Interviewer: The target is a DUF3805 domain-containing protein from Chitinophagaceae: MSQIKLISYISQSATFKILYPKDFILNEDEDGIVTITSPITYSNLTLSGYHGNIEIDEKVLTEFFEDATEAYIPISPTTKDITTDRLYIEQAFKQDNINWIWWAVAKENQIIMISVNSEDELSEEDYNLYRYMIDQIEIYPAEFED

The starting antibody Fv, numbered sequentially along each chain, is: VH: QVQLQESGPGLVAPSQSLSITCTVSGFSFTGSVMNWVRQPPGKGLEWLGMIWTNGTIYYNSALKSRLSISKDNSKSQVFLKMNSLHTDDTARYYCARLQLGFFFYWGQGTTVTVSS VL: DIVLTQSPASLSASVGETVTITCRASGNTENVLAWYQQKQGKSPQLLVYYADDLEDGVPSRFSGSGSGTQYSLKINSLQPDDFGSYYCQHSDYKSVTFGGGTKLEIK

This is the structural model for those sequences.
Amino acid sequence: MSQIKLISYISQSATFKILYPKDFILNEDEDGIVTITSPITYSNLTLSGYHGNIEIDEKVLTEFFEDATEAYIPISPTTKDITTDRLYIEQAFKQDNINWIWWAVAKENQIIMISVNSEDELSEEDYNLYRYMIDQIEIYPAEFED
Amino acid sequence: QVQLQESGPGLVAPSQSLSITCTVSGFSFTGSVMNWVRQPPGKGLEWLGMIWTNGTIYYNSALKSRLSISKDNSKSQVFLKMNSLHTDDTARYYCARLQLGFFFYWGQGTTVTVSS
Amino acid sequence: DIVLTQSPASLSASVGETVTITCRASGNTENVLAWYQQKQGKSPQLLVYYADDLEDGVPSRFSGSGSGTQYSLKINSLQPDDFGSYYCQHSDYKSVTFGGGTKLEIK
């Protein structure tokens, strides 16, 4: 955290803003999937936005998260956090000897699915960096459309 | 390699509309956030609006009622229309690509003169 | 929306001098701040992005600095080719803002 210069990126569909370390490598593909890669650990943080025509509550977000992570083997309980600003789900998984952490954050009709993967278990410092980046995500409004 | 080229009407009468086309090559147009910026003679840069990849559009709030931005992904073109022209709308009009929050590439601009 | 106040509006200096142009923002830009050079009759060209990163091909005598609401562009050892106008810029998801510009004239 100290000595790390954070810079901001706004997704090309104006769905969210994320702060990330300047020396990390960011790419957004044609489908709007943002990938941020550590040049040191080669861990990959991936973000995808989804929106619907209803407001996302805890039940909807939980079902979405469970569907999205169905193929992964859980290695932790689910952590949930509900604030006045947004909903938050986190769970750690294993898949093919790769460590994964998945998050889902939601505000209004927007869901941002976030994952990190690494061959080695994340250090506490690396986890705290990614958690900080997720806590600072700004989710932008989208129209509720049919 | 990378090119943005504006094409506009040149001379337009007051109260009429202008339409400007920006044609793009050398990068992925569908993945690009396109902007319009103008500059009156001897004055500074004025942002007019932008269109995000999902089609969401934001305009300069002072000009919003007179502006329309659209694009055609199949032709790699972005369009600006401005209605109810006044002589104060005389300017060089630029298209530019927003990357990381900044304009790494600008067109050459096209001058539009509003005069009777 | 963030307003950028750029100073001075115009500046005359001699070749070899060092000049500094400032840009004050009405709110925190989170270092999403750029400097552009515009030579007479040409399109703007990016000099600095993220407050202090030099664009490829920009001479090292140019430097950006600042954070939060206060930013500066410094030109060391001013050259005749540096004549022109300079603009700071900020953006967020719904708007882009330019400073009012600084016209740099070489004596």

Designer: Every structure and binding outcome here comes from computation, not from experiment.

Interviewer: What does heavy-chain Ser32Thr/Thr53Asn do?

Designer: Predicted affinity falls sharply, so the starting design stays. Thr53 packs against target Gln12 and hydrogen-bonds to the backbone of Gln12 and Ser13, while Ser32 only grazes Gln12. The mutant cannot be placed reliably on the target, so its contacts are unknown and neither mutation can be singled out.

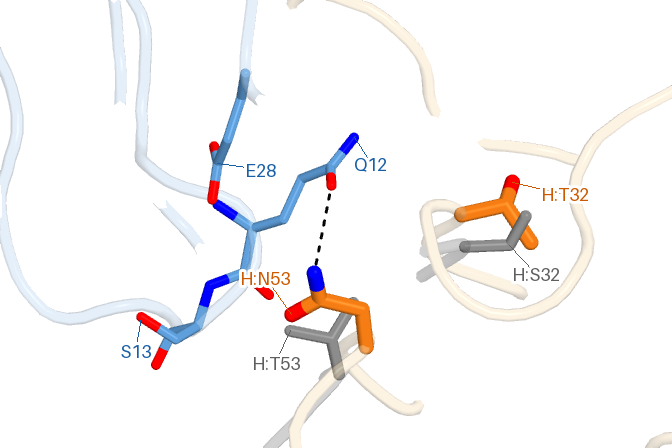
Heavy-chain Ser32Thr/Thr53Asn, with old side chains in gray, new ones in orange, and target Gln12, Ser13 and Glu28 in blue. Each close-up shows one of several predicted models, with close polar atoms joined by dashes; a bond that most other predictions lack is treated as absent in the text.

Interviewer: And light-chain Tyr93Arg?

Designer: It scores far above the start and becomes the best design so far. In CDR-L3, tyrosine lies against target Ile10 and Tyr140. Arginine keeps Tyr140 and reaches Ala14 instead of Ile10, while light-chain Glu30 gains a hydrogen bond to target Ser8. A long, flexible side chain with a positive tip may suit these target loops better than a rigid ring.

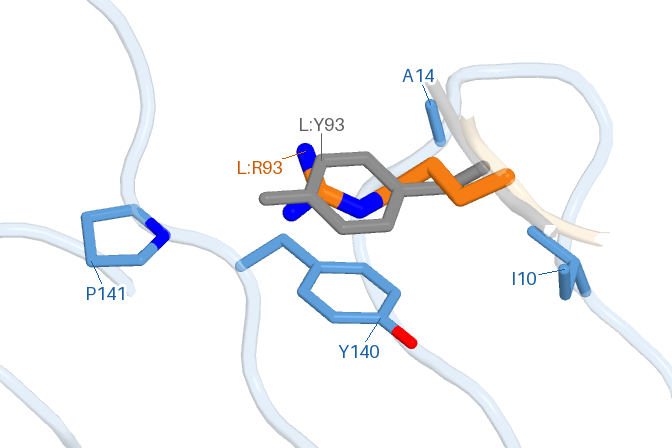
Light-chain Tyr93Arg beside target Ile10, Ala14, Tyr140 and Pro141.

Interviewer: What about heavy-chain Thr53Leu with light-chain Arg93Tyr?

Designer: That is expected to be a much weaker binder, and it is dropped. No dependable binding arrangement emerges. Removing Arg93 undoes the previous gain, which could account for the fall by itself. Leucine also lacks the threonine hydroxyl, a likely partner for the backbone of target Gln12 and Ser13.

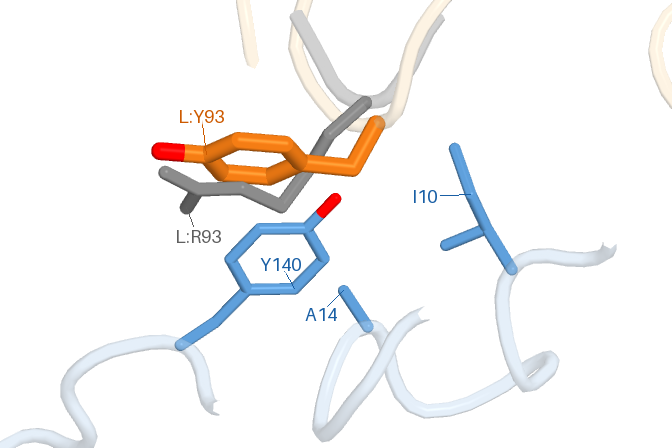
Light-chain Arg93Tyr beside target Ile10, Ala14 and Tyr140.

Interviewer: How does light-chain Asp52Trp/Asp53Met fare?

Designer: The pair is predicted to be harmful, so both CDR-L2 aspartates stay. Asp52 forms salt bridges with target Lys5 and Lys22, and Asp53 with Lys22. The replacements still touch those lysines but cannot balance their charge, which probably explains the loss. Light-chain Glu30 also loses its contacts with target Ser8, although light-chain Arg93 picks up target Ile10.

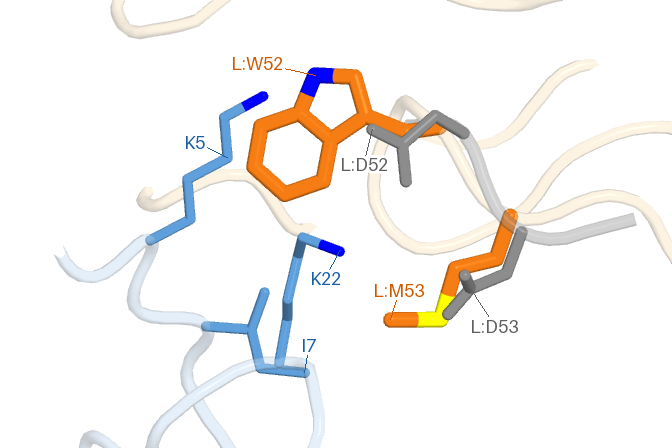
Light-chain Asp52Trp/Asp53Met with target Lys5, Ile7 and Lys22.

Interviewer: What happens with light-chain Asp52Glu/Arg93Gln?

Designer: It scores below the best design so far and is set aside. Glu52 keeps the salt bridge to target Lys5 but loses Lys22, suggesting that length matters as well as charge. The neutral Gln93 rests on target Ile10 and Tyr140, as tyrosine does, and misses Ala14. Either mutation could be responsible.

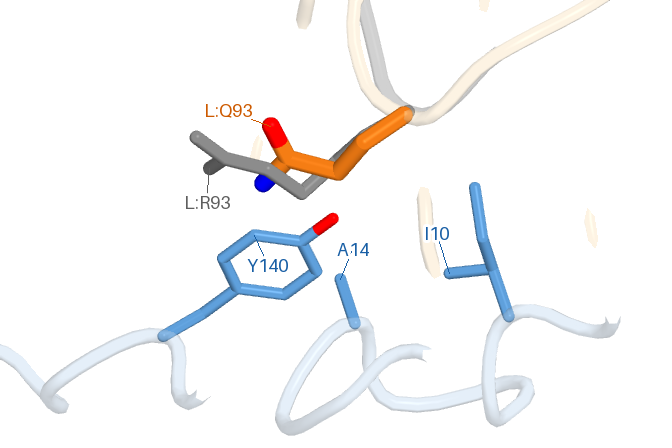
Light-chain Arg93Gln with target Ile10, Ala14 and Tyr140.

Interviewer: And heavy-chain Trp52Tyr?

Designer: It is predicted to be harmless but no real help, so tryptophan stays. Both rings in this CDR-H2 position cover target Ile10, Gln12 and Ala14, and tyrosine adds Ser13. The backbone of heavy-chain Gly31 gains a hydrogen bond to target Gln12, and light-chain Arg93 meets target Ile10. Extra contacts need not raise predicted affinity, and either ring seems adequate.

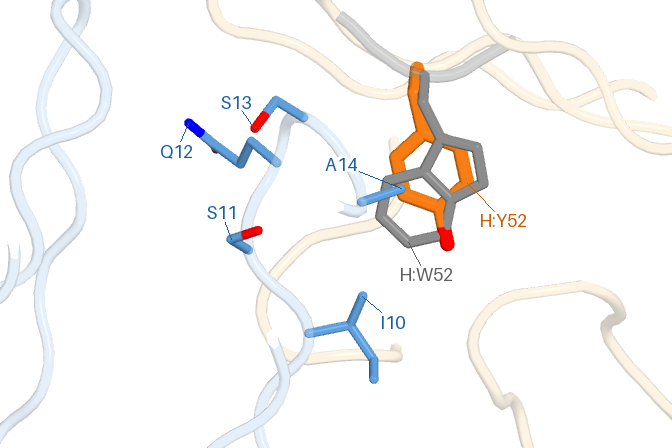
Heavy-chain Trp52Tyr along the target stretch from Ile10 to Ala14.

Interviewer: What does heavy-chain Gly31Ser/Leu100Lys do?

Designer: Predicted affinity rises, and both mutations are carried forward. In CDR-H3, Leu100 sits against target Tyr9. Lysine preserves that contact and adds a hydrogen bond to the backbone of target Leu26, as suits a hydrocarbon stem ending in an amine. Ser31 brushes target Gln12, as glycine does, and also skims target Glu30. The new bond is a plausible cause, but the lysine is not tested alone.

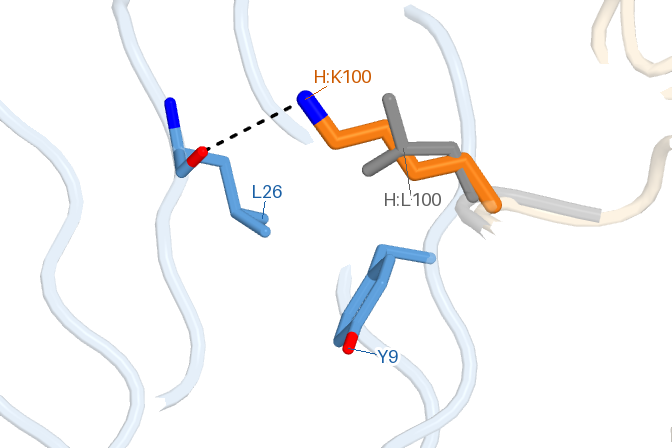
Heavy-chain Leu100Lys with target Tyr9 and Leu26.

Interviewer: How about heavy-chain Val33Leu?

Designer: This mutant is expected to be a weaker binder, so valine remains in CDR-H1. Both side chains lean on target Gln12, and the contacts do not explain the difference. Perhaps the larger leucine fits the space less well.

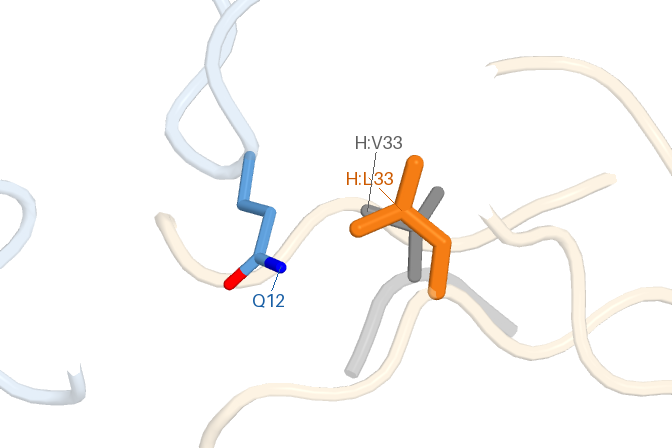
Heavy-chain Val33Leu next to target Gln12.

Interviewer: And light-chain Arg93Tyr on its own?

Designer: Predicted affinity falls, and arginine is retained. Tyrosine holds on to target Tyr140 but trades Ala14 for Ile10. With nothing else changed, this shows that the preference for arginine persists alongside heavy-chain Ser31 and Lys100.

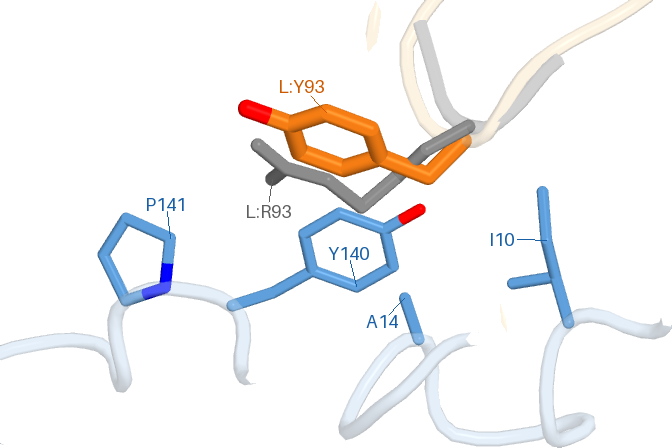
Light-chain Arg93Tyr with target Ile10, Ala14, Tyr140 and Pro141.

Interviewer: What comes of heavy-chain Thr53Asn with light-chain Asp52Glu?

Designer: It scores far below the best design so far, and neither mutation is kept. Asn53 retains the packing and the backbone-to-backbone hydrogen bond with target Gln12, but threonine's side-chain bonds to the backbone of Gln12 and Ser13 disappear. Glu52 again reaches target Lys5 without Lys22. Every mutant replacing Thr53 has fared very poorly, which suggests its hydroxyl matters, though each carries a second mutation.

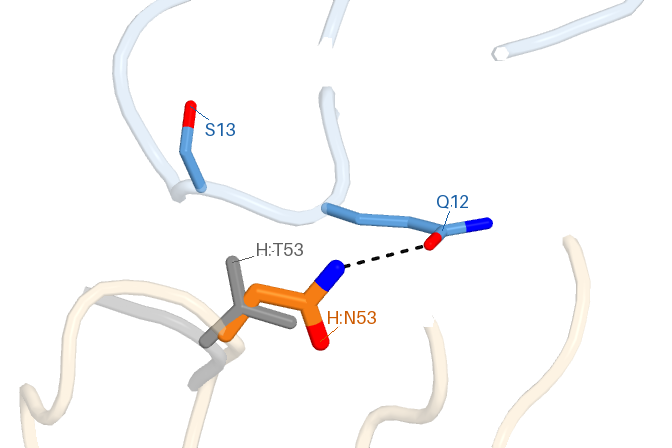
Heavy-chain Thr53Asn with target Gln12 and Ser13.

Interviewer: What about heavy-chain Tyr58Phe/Phe102Ile?

Designer: The pair is predicted to be helpful and joins the best design so far. Neither position, in CDR-H2 and CDR-H3 respectively, touches the target consistently before or after. The gains appear elsewhere: heavy-chain Ser28 hydrogen-bonds to target Glu30, heavy-chain Lys100 settles against target Leu26, and light-chain Arg93 against target Ile10. The binder's loops may shift a little, but that is an inference, and neither mutation can take the credit alone.

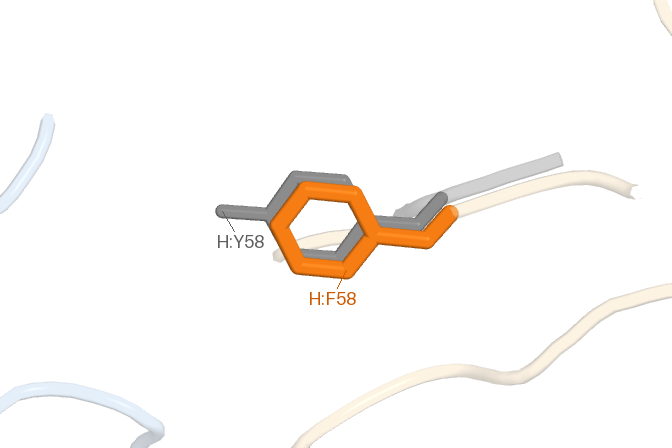
Heavy-chain Tyr58Phe, with no target residue near enough to draw.

Interviewer: And heavy-chain Phe29Leu/Asn54Ser?

Designer: Predicted affinity is about unchanged, and the pair is not adopted. Position 29 makes no lasting target contact either way. Ser54 touches target Ser13 and hydrogen-bonds to its backbone just as asparagine does, so either small polar residue appears to serve. The bond from heavy-chain Ser28 to target Glu30 is lost at no evident cost, which argues against it driving the previous gain.

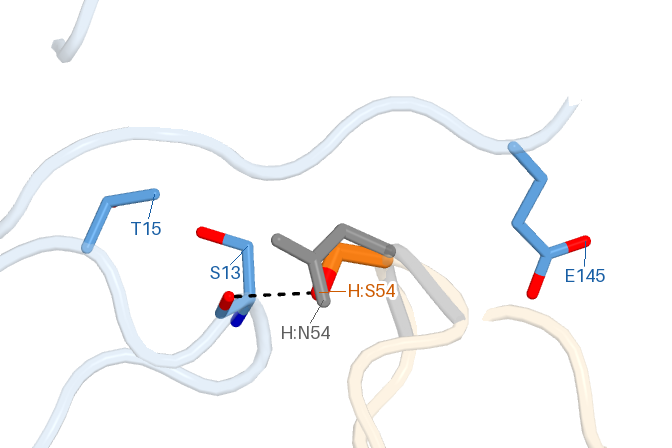
Heavy-chain Asn54Ser with target Ser13, Thr15 and Glu145.

Interviewer: How does light-chain Asp53Trp/Arg93Ser do?

Designer: A much weaker binder is expected, so both are rejected. Trp53 lies against target Lys22 without the salt bridge. In the best design so far, Arg93 contacts target Ile10, Ala14 and Tyr140 and hydrogen-bonds to the Ala14 backbone; the short serine keeps only Ile10 and Tyr140. Elsewhere, light-chain Tyr50 gains a backbone hydrogen bond to target Lys22, while heavy-chain Ser31 loses one to target Gln12. Lost charge pairing and lost reach may both contribute.

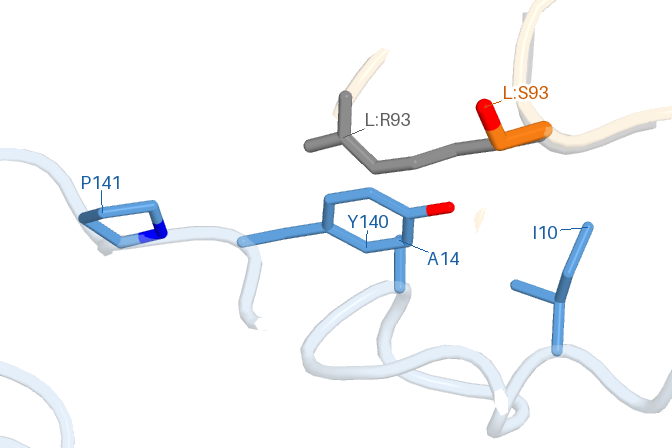
Light-chain Arg93Ser with target Ile10, Ala14, Tyr140 and Pro141.

Interviewer: What about heavy-chain Lys100Leu with light-chain Arg93Tyr?

Designer: Together they are predicted to be harmful, so lysine and arginine stay. Leu100 keeps target Tyr9 but gives up both the packing and the hydrogen bond at Leu26. Tyr93 here touches target Ile10, Ala14 and Tyr140, yet makes no bond to the Ala14 backbone. This hints that the polar tips offer something beyond packing, although the two effects cannot be separated.

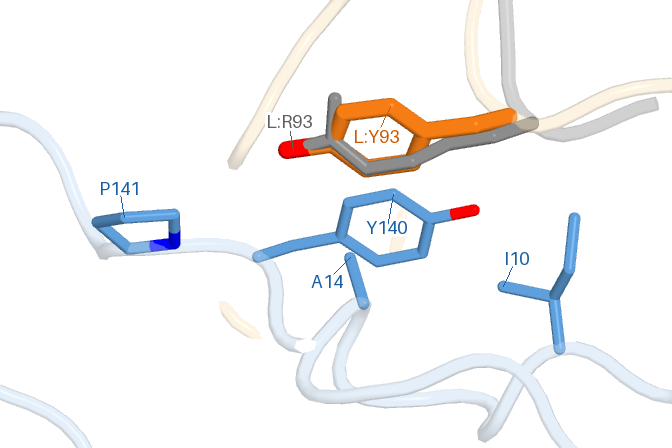
Light-chain Arg93Tyr among target Ile10, Ala14, Tyr140 and Pro141.

Interviewer: Which design is best overall?

Designer: The one combining heavy-chain Gly31Ser/Tyr58Phe/Leu100Lys/Phe102Ile with light-chain Tyr93Arg. It scores far above the start, and its interface is predicted with confidence. Its sequence is: VH: QVQLQESGPGLVAPSQSLSITCTVSGFSFTSSVMNWVRQPPGKGLEWLGMIWTNGTIFYNSALKSRLSISKDNSKSQVFLKMNSLHTDDTARYYCARLQKGIFFYWGQGTTVTVSS VL: DIVLTQSPASLSASVGETVTITCRASGNTENVLAWYQQKQGKSPQLLVYYADDLEDGVPSRFSGSGSGTQYSLKINSLQPDDFGSYYCQHSDRKSVTFGGGTKLEIK

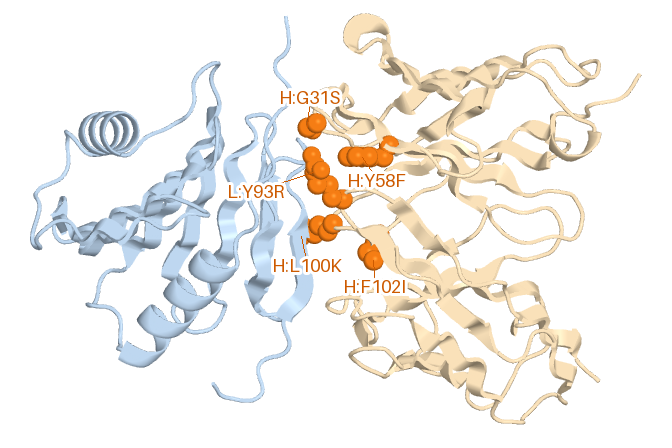
The whole final complex, with the target in pale blue, the binder in pale orange, and side chains that differ from the start as orange spheres.

Interviewer: So what does this target want from a binder?

Designer: The predictions favor side chains that both pack against the target and hydrogen-bond to its backbone. The clearest case is light-chain Arg93, at target Ile10, Ala14 and Tyr140. Heavy-chain Thr53, at target Gln12 and Ser13, and heavy-chain Lys100, at target Tyr9 and Leu26, fit the same pattern, though their support comes from paired mutations. With the same caveat, short acidic side chains are favored at light-chain 52 and 53, facing target Lys5 and Lys22.

On the heavy chain, the predictions also favor a compact valine at 33, accept tryptophan or tyrosine at 52 and asparagine or serine at 54, and prefer Phe58 with Ile102 away from direct contact. They weigh against covering the target's lysines with large hydrophobic residues, lengthening light-chain Asp52 or heavy-chain Val33, and giving up heavy-chain Thr53 or light-chain Arg93.